Substitutions in a minibinder against a Polynucleobacter universal stress protein

Target, the Polynucleobacter universal stress protein or one domain of it: MKILVPVDGSQNSLKALKYAINLAKGLTAKSSIVVINVHDDSSFNYINQFVTYEDIKNFLIENSQKEMKPAQKLLAKSDITHSFIIEIGNISETILSIADKEKVGLIVIGSKGRSELSDILLGSVAHRITHKAKQPVLVVK

Starting minibinder, 72 residues: MIMVVLLRIGGRTFILAFDEDGNLLAEIEIPYNNVSMHGSRYEDGILSVKLYDADDNLIAEVKMPVKLKKKQ

In silico complex, binder last:
Amino acid sequence: MKILVPVDGSQNSLKALKYAINLAKGLTAKSSIVVINVHDDSSFNYINQFVTYEDIKNFLIENSQKEMKPAQKLLAKSDITHSFIIEIGNISETILSIADKEKVGLIVIGSKGRSELSDILLGSVAHRITHKAKQPVLVVK
Amino acid sequence: MIMVVLLRIGGRTFILAFDEDGNLLAEIEIPYNNVSMHGSRYEDGILSVKLYDADDNLIAEVKMPVKLKKKQ
């Protein structure tokens, strides 16, 4: 079974990944984890007229690596089969699309993302994924 | 030791390789857009990455030269 874990560099996303790793250890030998880092494309739509495609790509390469480094360290210590994906797009729609394309059996997400206030119960991305996903969704608080 | 990542942007797909310090070691565009990787192998300066479809069938193996920075 493939488990999709979105990460954005926040502690909440890392908590979700840690839980997914522990869950995968308890399931079966054929469990795998796909870590996805999605960059919101709304900012790039505004500045796209001023920068080249290569500039955007290089920016994503540098920033996504920084956001995914803690996840890479956690997974490197595990025996869990895993892969890393960087995408640009609407965050929730991209996660939903990849979950379908990769035939994911479970989505594991943090309750809040990097930009959400600490006093909300469920972030906007998590809310949309739990509402719209065809797959089971596990929200880690 | 080497972190291998798929980058998908603008309908194009790239394999990226990073060292432990986050430095980009390699970047190569591939002609496949709905693939996954299950780790990588590094031997004798060559990074090898196996690409699978959504059903875990092997569809390609990509080999690229990668020089790791010496420890000093």

The site spans a target strand, Phe84 to Ile88, and the helical surface beside it, including Tyr53, Lys57 and Ile61. The binder's first strand pairs with the target strand through backbone hydrogen bonds, while its second strand lies against the helical surface. All structures here are model-generated, and every effect on binding is predicted from them rather than measured. Substitutions are always in the binder, and each variant is compared with the current lead, initially the starting design.

Leu6Ile leaves predicted binding about the same. Both residues hydrogen-bond to target Phe84 and Ile86 through the backbone, which probably explains why the side chains are interchangeable. Binder Ile9 also picks up target Ile56, but the current lead stays.

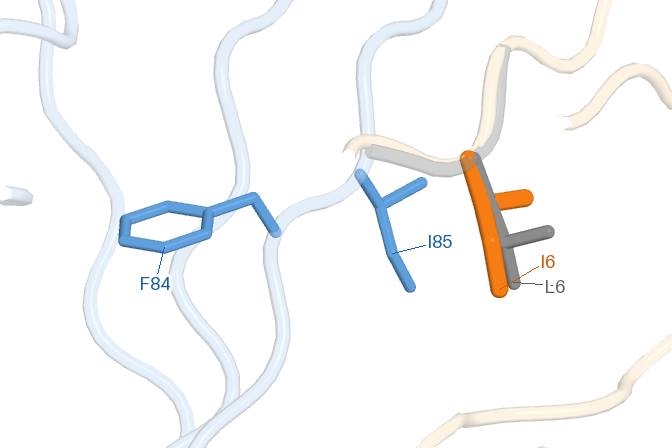
Leu6Ile beside target Phe84 and Ile85, with the old side chain in gray, the new one in orange and target residues in blue. Only one of the repeated predictions is pictured each time, with dashes for its possible hydrogen bonds; the text counts only contacts that most of the models share.

Leu16Pro + Asp21Ala is disfavored by the calculation. Position 16 still rests on target Ile61 and position 21 still grazes target Lys69, so the contacts offer little explanation. Proline lacks a backbone NH and may disturb the binder's second strand, though its effect is not isolated.

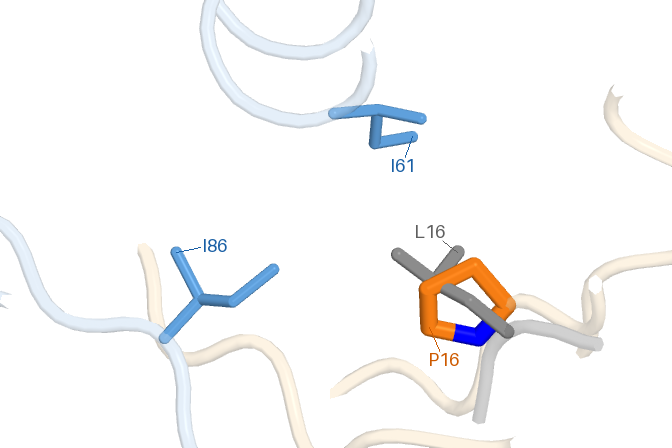
Leu16Pro with target Ile61 and Ile86.

Met3Ile + Leu7Asn is predicted to bind far worse, and no reliable complex emerges. In the current lead, Met3 lies against target Met68, Gln72 and Phe84, and Leu7 against target Lys57 and Ile86. The variant puts a branched side chain at the first spot and a polar amide at the largely nonpolar second.

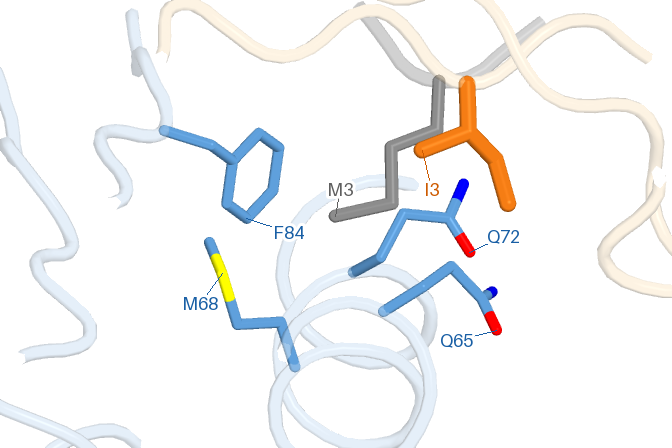
Met3Ile, laid onto the earlier design's pose, with target Gln65, Met68, Gln72 and Phe84.

Leu7Asn + Asp53Ser is strongly disfavored, again without a trustworthy binding mode. Binder Asp53 has no steady contact with the target to lose. Suspicion therefore falls on Asn7, shared with the previous variant, whose amide would be poorly satisfied beside target Ile86.

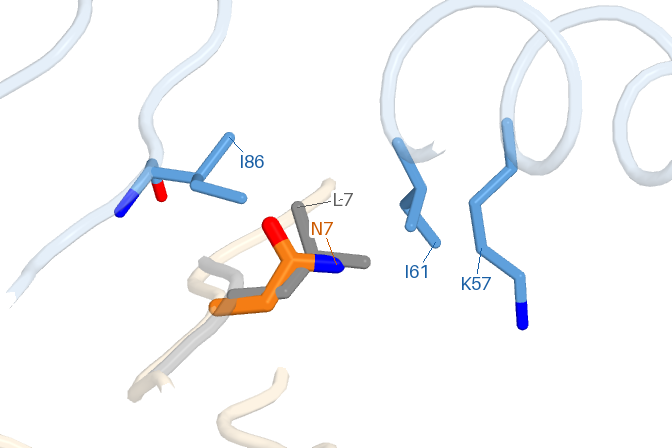
Leu7Asn with target Lys57, Ile61 and Ile86.

With Leu7Tyr + Phe14Gln, predicted binding is far worse and the binder's placement is uncertain. Leu7 and Phe14 both lie against target Lys57, whose long aliphatic stem suits nonpolar neighbors. Tyrosine may be too bulky and glutamine too polar, but the two effects cannot be separated.

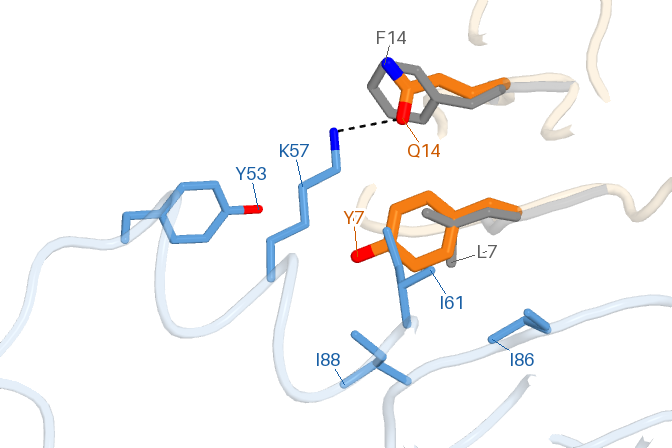
Leu7Tyr + Phe14Gln with target Tyr53, Lys57, Ile61, Ile86 and Ile88.

Val5Ala is favored by the calculation and becomes the current lead. Valine touches target Phe84, Ile85 and Ile86, whereas alanine keeps Phe84 and Ile86 and gives up Ile85. A smaller side chain may let the paired strands settle more comfortably. Consistent with that, binder Leu7 now also reaches target Leu60 and Ile61, and binder Ile9 reaches Leu60.

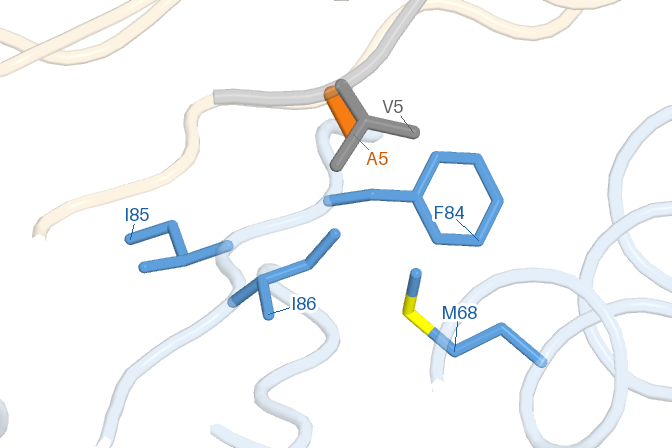
Val5Ala with target Met68, Phe84, Ile85 and Ile86.

Leu7Val + Asp21Phe is predicted to bind far worse. Leucine spans target Lys57, Leu60, Ile61 and Ile86, while the shorter valine retains only Ile86. Phe21 finds no steady partner, and binder Arg8 loses both its packing against target Ile85 and its salt bridge to Glu102. An underfilled pocket at position 7 is the likelier cause.

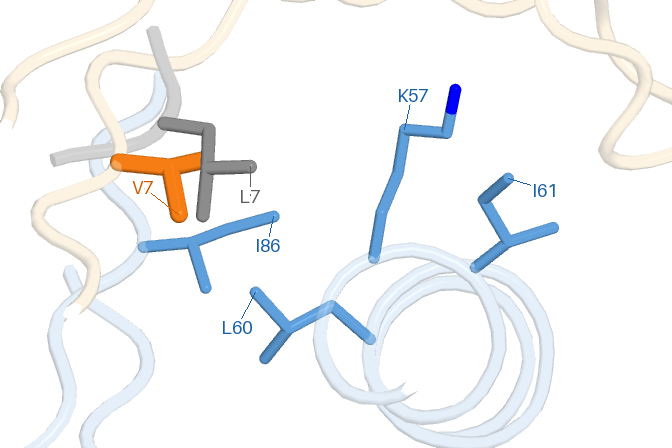
Leu7Val with target Lys57, Leu60, Ile61 and Ile86.

The calculation strongly disfavors Leu7Val + Arg8Pro, for which it finds no dependable pose. Arg8 normally forms salt bridges with target Glu87 and Glu102 and pairs its backbone with Ile86. Proline removes the charge and the backbone NH, plausibly adding to the cost of shortening position 7.

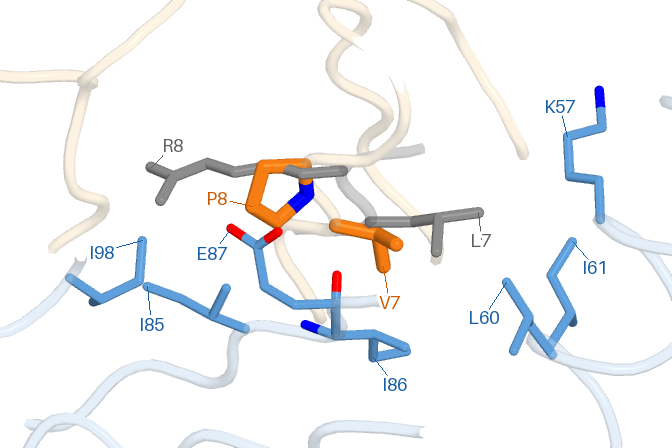
Leu7Val + Arg8Pro, laid onto the earlier design's pose, with target Lys57, Leu60, Ile61, Ile85, Ile86, Glu87 and Ile98.

Leu7Ile on its own is predicted to bind far worse, with no convincing docked structure. Isoleucine matches leucine in size and hydrophobicity but branches closer to the backbone. The pocket formed by target Lys57, Leu60, Ile61 and Ile86 thus appears to select for shape as well as nonpolar character.

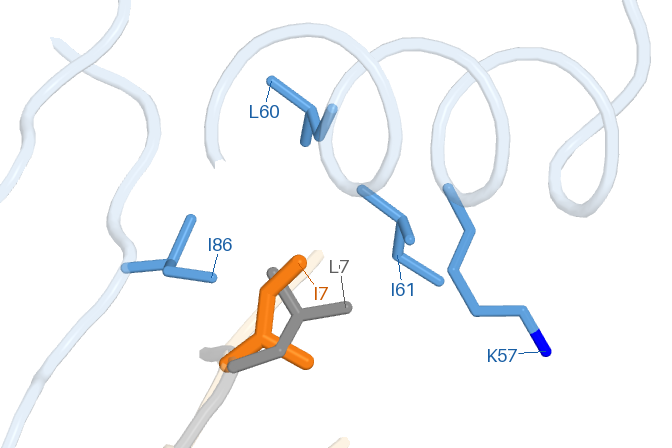
Leu7Ile with target Lys57, Leu60, Ile61 and Ile86.

Ser36Ala makes no appreciable difference to the calculation and is not kept. Serine only brushes target Lys2 and Glu102, and alanine still brushes Glu102, so the hydroxyl seems to contribute little in this design. Binder His38 also slips off target Thr81 without evident cost.

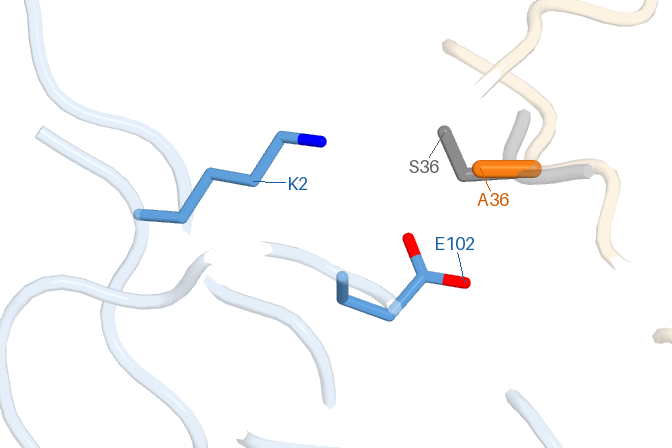
Ser36Ala with target Lys2 and Glu102.

Ile9Thr is disfavored by the calculation. Threonine preserves the backbone hydrogen bond and packing with target Tyr53, but loses isoleucine's contacts with target Lys57, Leu60 and Ile88. A smaller, more polar side chain probably leaves this hydrophobic patch poorly covered.

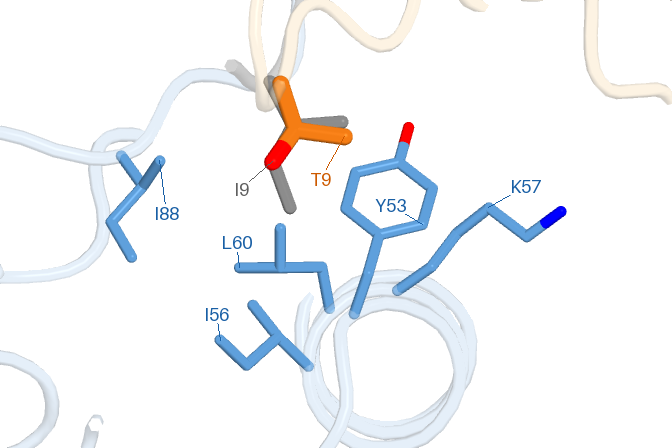
Ile9Thr with target Tyr53, Ile56, Lys57, Leu60 and Ile88.

Phe18Val + Met37Gln is predicted to bind about as well as the current lead, which stays. Val18 keeps target Gln65 but no longer reaches Ile61. Position 37 trades a backbone hydrogen bond to target Ser83 for a hydrogen bond to Ser32, and binder Ser36 gains hydrogen bonds to target Lys2 and Glu102. Gains and losses may cancel.

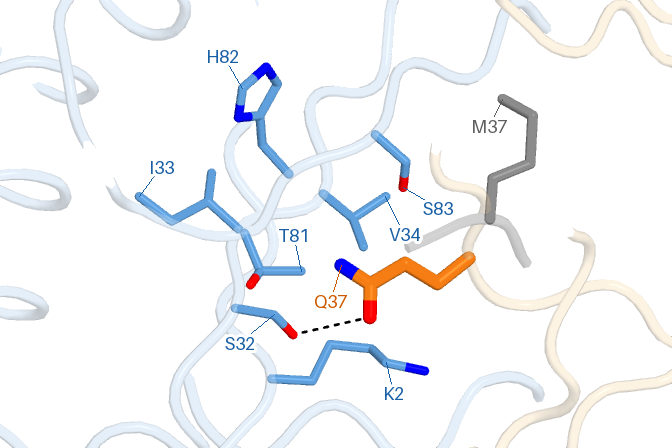
Met37Gln with target Lys2, Ser32, Val34, Thr81, His82 and Ser83.

Phe18Leu is predicted to bind worse. Like valine, leucine holds target Gln65 and loses Ile61, while binder Met1 newly touches target Gln72. The aromatic ring seems useful for spanning the helical surface. If so, the previous variant may have offset its loss through the new polar contacts around position 37.

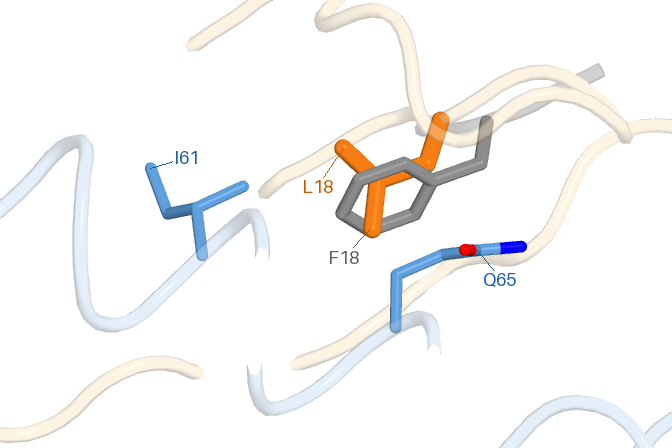
Phe18Leu with target Ile61 and Gln65.

His38Ala + Ala54Glu is favored and takes over as the current lead. Where histidine leaned on target Thr81, Ala38 makes a backbone hydrogen bond to Ser83, replacing the one from binder Met37. Met37 now lies against target Lys2, and binder Ser36 hydrogen-bonds to Lys2 and Glu102. Glu54 touches target Glu102 as well as Lys103. The binder's fourth strand appears to seat better, though neither substitution can be credited alone.

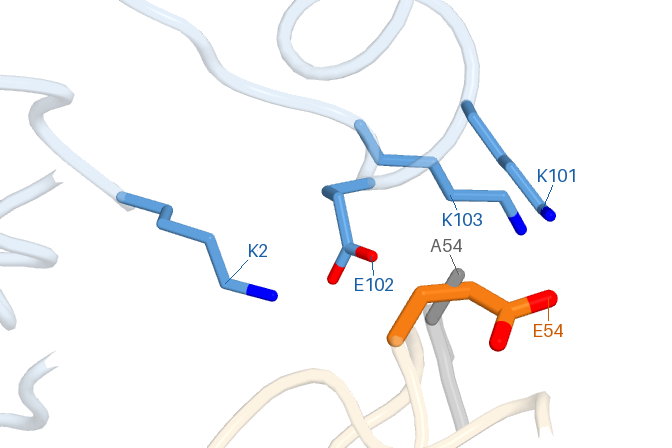
Ala54Glu with target Lys2, Lys101, Glu102 and Lys103.

Gly39Thr + Glu54Ala is predicted to bind better and is carried forward as the current lead. Thr39 lightly touches target Thr81 and His82, where glycine had no steady contact, while binder Ile9 loses target Ile88. The restored Ala54 keeps both target Glu102 and Lys103, so those contacts do not require glutamate. Threonine may steady the fourth strand, or removing an acid beside Glu102 may help.

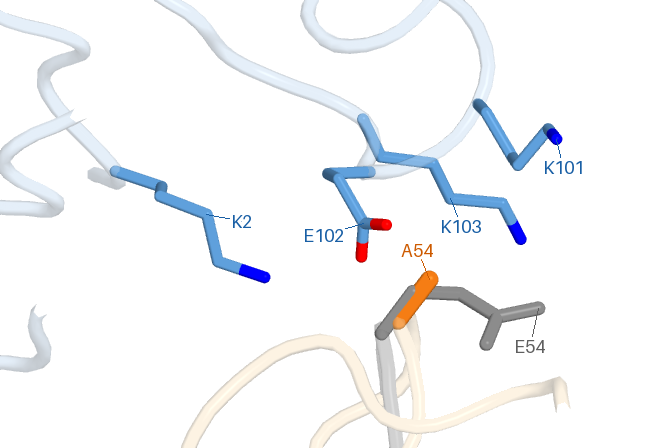
Glu54Ala with target Lys2, Lys101, Glu102 and Lys103.

The calculation disfavors Met3Gln + Arg12Asn. Gln3 retains target Gln72 but leaves the nonpolar Met68 and Phe84, and binder Ala5 loses target Ile86. Asn12 hydrogen-bonds to target Tyr53 where arginine lay against it, and binder Asp21 gains a backbone hydrogen bond to target Lys69. The new polar contacts apparently do not repay the lost packing.

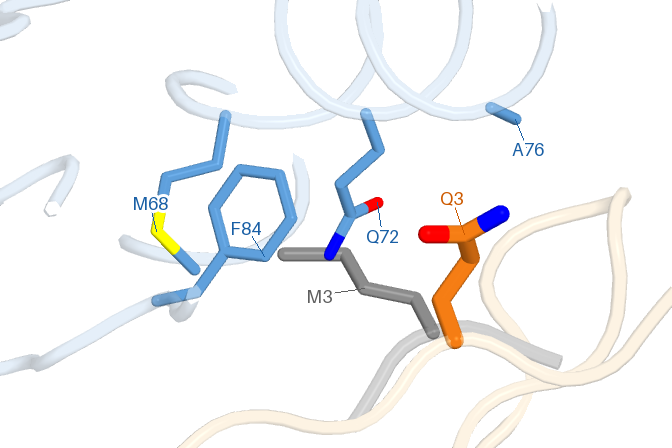
Met3Gln with target Met68, Gln72, Ala76 and Phe84.

Leu16Phe + Glu27Gly is predicted to bind far worse. Gly27 gives up the salt bridge to target Lys57. Phe16 touches Lys57 in addition to Ile61, but binder Leu7 loses both and binder Ile9 loses Lys57. Despite some gains elsewhere, the larger ring may crowd out these first-strand residues, and the missing charge may compound the problem.

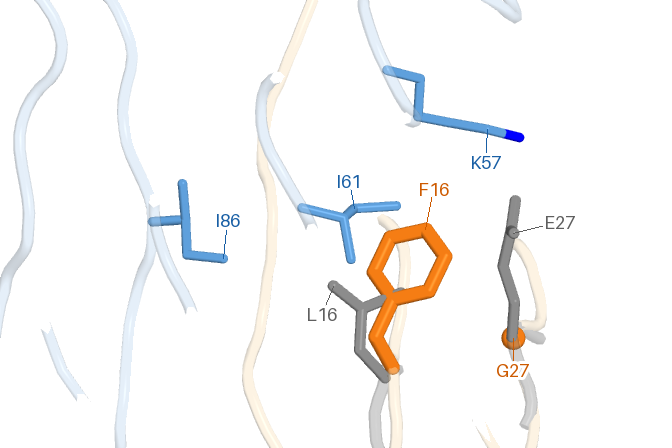
Leu16Phe + Glu27Gly with target Lys57, Ile61 and Ile86.

Leu7Ile + Met37Leu is disfavored by the calculation. This time Ile7 has a modelled position, touching target Leu60 and Ile86 but missing Lys57 and Ile61. Leu37 keeps only target Ser83, whereas the longer methionine also covers Lys2, Thr81 and His82. Binder Ile9 loses its backbone hydrogen bond to target Tyr53. Both replacements seem to fit less well, although only Leu7Ile has been tried alone.

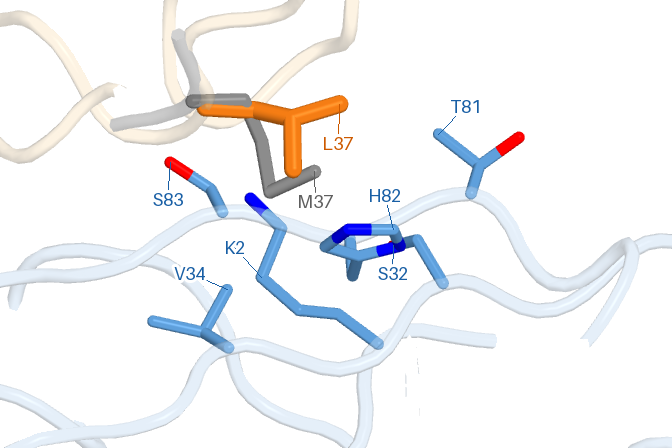
Met37Leu with target Lys2, Ser32, Val34, Thr81, His82 and Ser83.

For Leu6Tyr + Ala54Thr, predicted binding is far worse. Tyr6 preserves the backbone pairing and adds a contact with target Ile85, while Thr54 keeps target Glu102 but loses Lys103. Binder Arg8 now lies near the like-charged target Lys101, and binder Leu7, Ile9 and Met37 lose target Ile61, Lys57 and Lys2, respectively. Extra bulk at either position may shift the binder out of its seat.

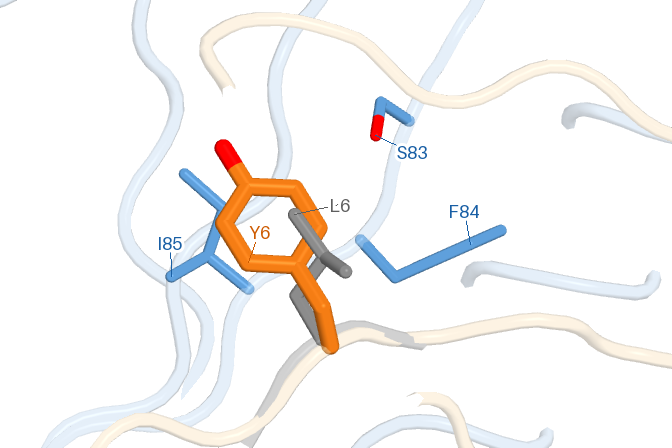
Leu6Tyr with target Ser83, Phe84 and Ile85.

The best design overall carries Val5Ala + His38Ala + Gly39Thr, with position 54 back at its original alanine. It is predicted to bind far better than the starting design, and its interface is modelled with confidence.

Final minibinder: MIMVALLRIGGRTFILAFDEDGNLLAEIEIPYNNVSMATSRYEDGILSVKLYDADDNLIAEVKMPVKLKKKQ

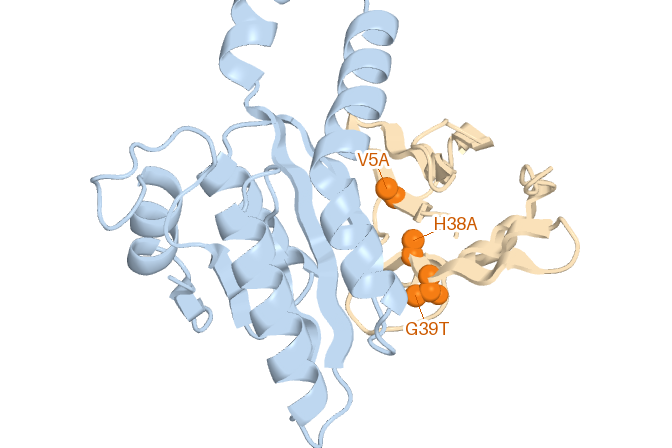
The whole final complex, with the target in pale blue, the binder in pale orange and side chains that differ from the start as orange spheres.

The predictions favor a binder that pairs its backbone with target Phe84 and Ile86 and covers the adjoining helical surface with well-fitted nonpolar side chains. Binder position 7 is the most clearly demanding: leucine reaches target Lys57, Leu60, Ile61 and Ile86, and every variant with asparagine, tyrosine, valine or isoleucine there is disfavored. Position 5 does better with alanine than valine, position 9 with isoleucine than threonine, and position 18 with phenylalanine than leucine. Position 6 accepts leucine or isoleucine.

The remaining preferences rest on combined substitutions and are less certain. They point to methionine at binder position 3 against target Met68 and Phe84, leucine at 16 against Ile61, and complementary charges from binder Arg8 to target Glu87 and Glu102 and from binder Glu27 to target Lys57. Near target Thr81 to Ser83, the favored arrangement is binder Met37, Ala38 and Thr39, with a small Ala54 beside target Glu102 and Lys103. The calculations argue against proline in the contacting strands, polar residues on the hydrophobic patches, and added bulk that gains a local contact while pulling Leu7 and Ile9 away from the target.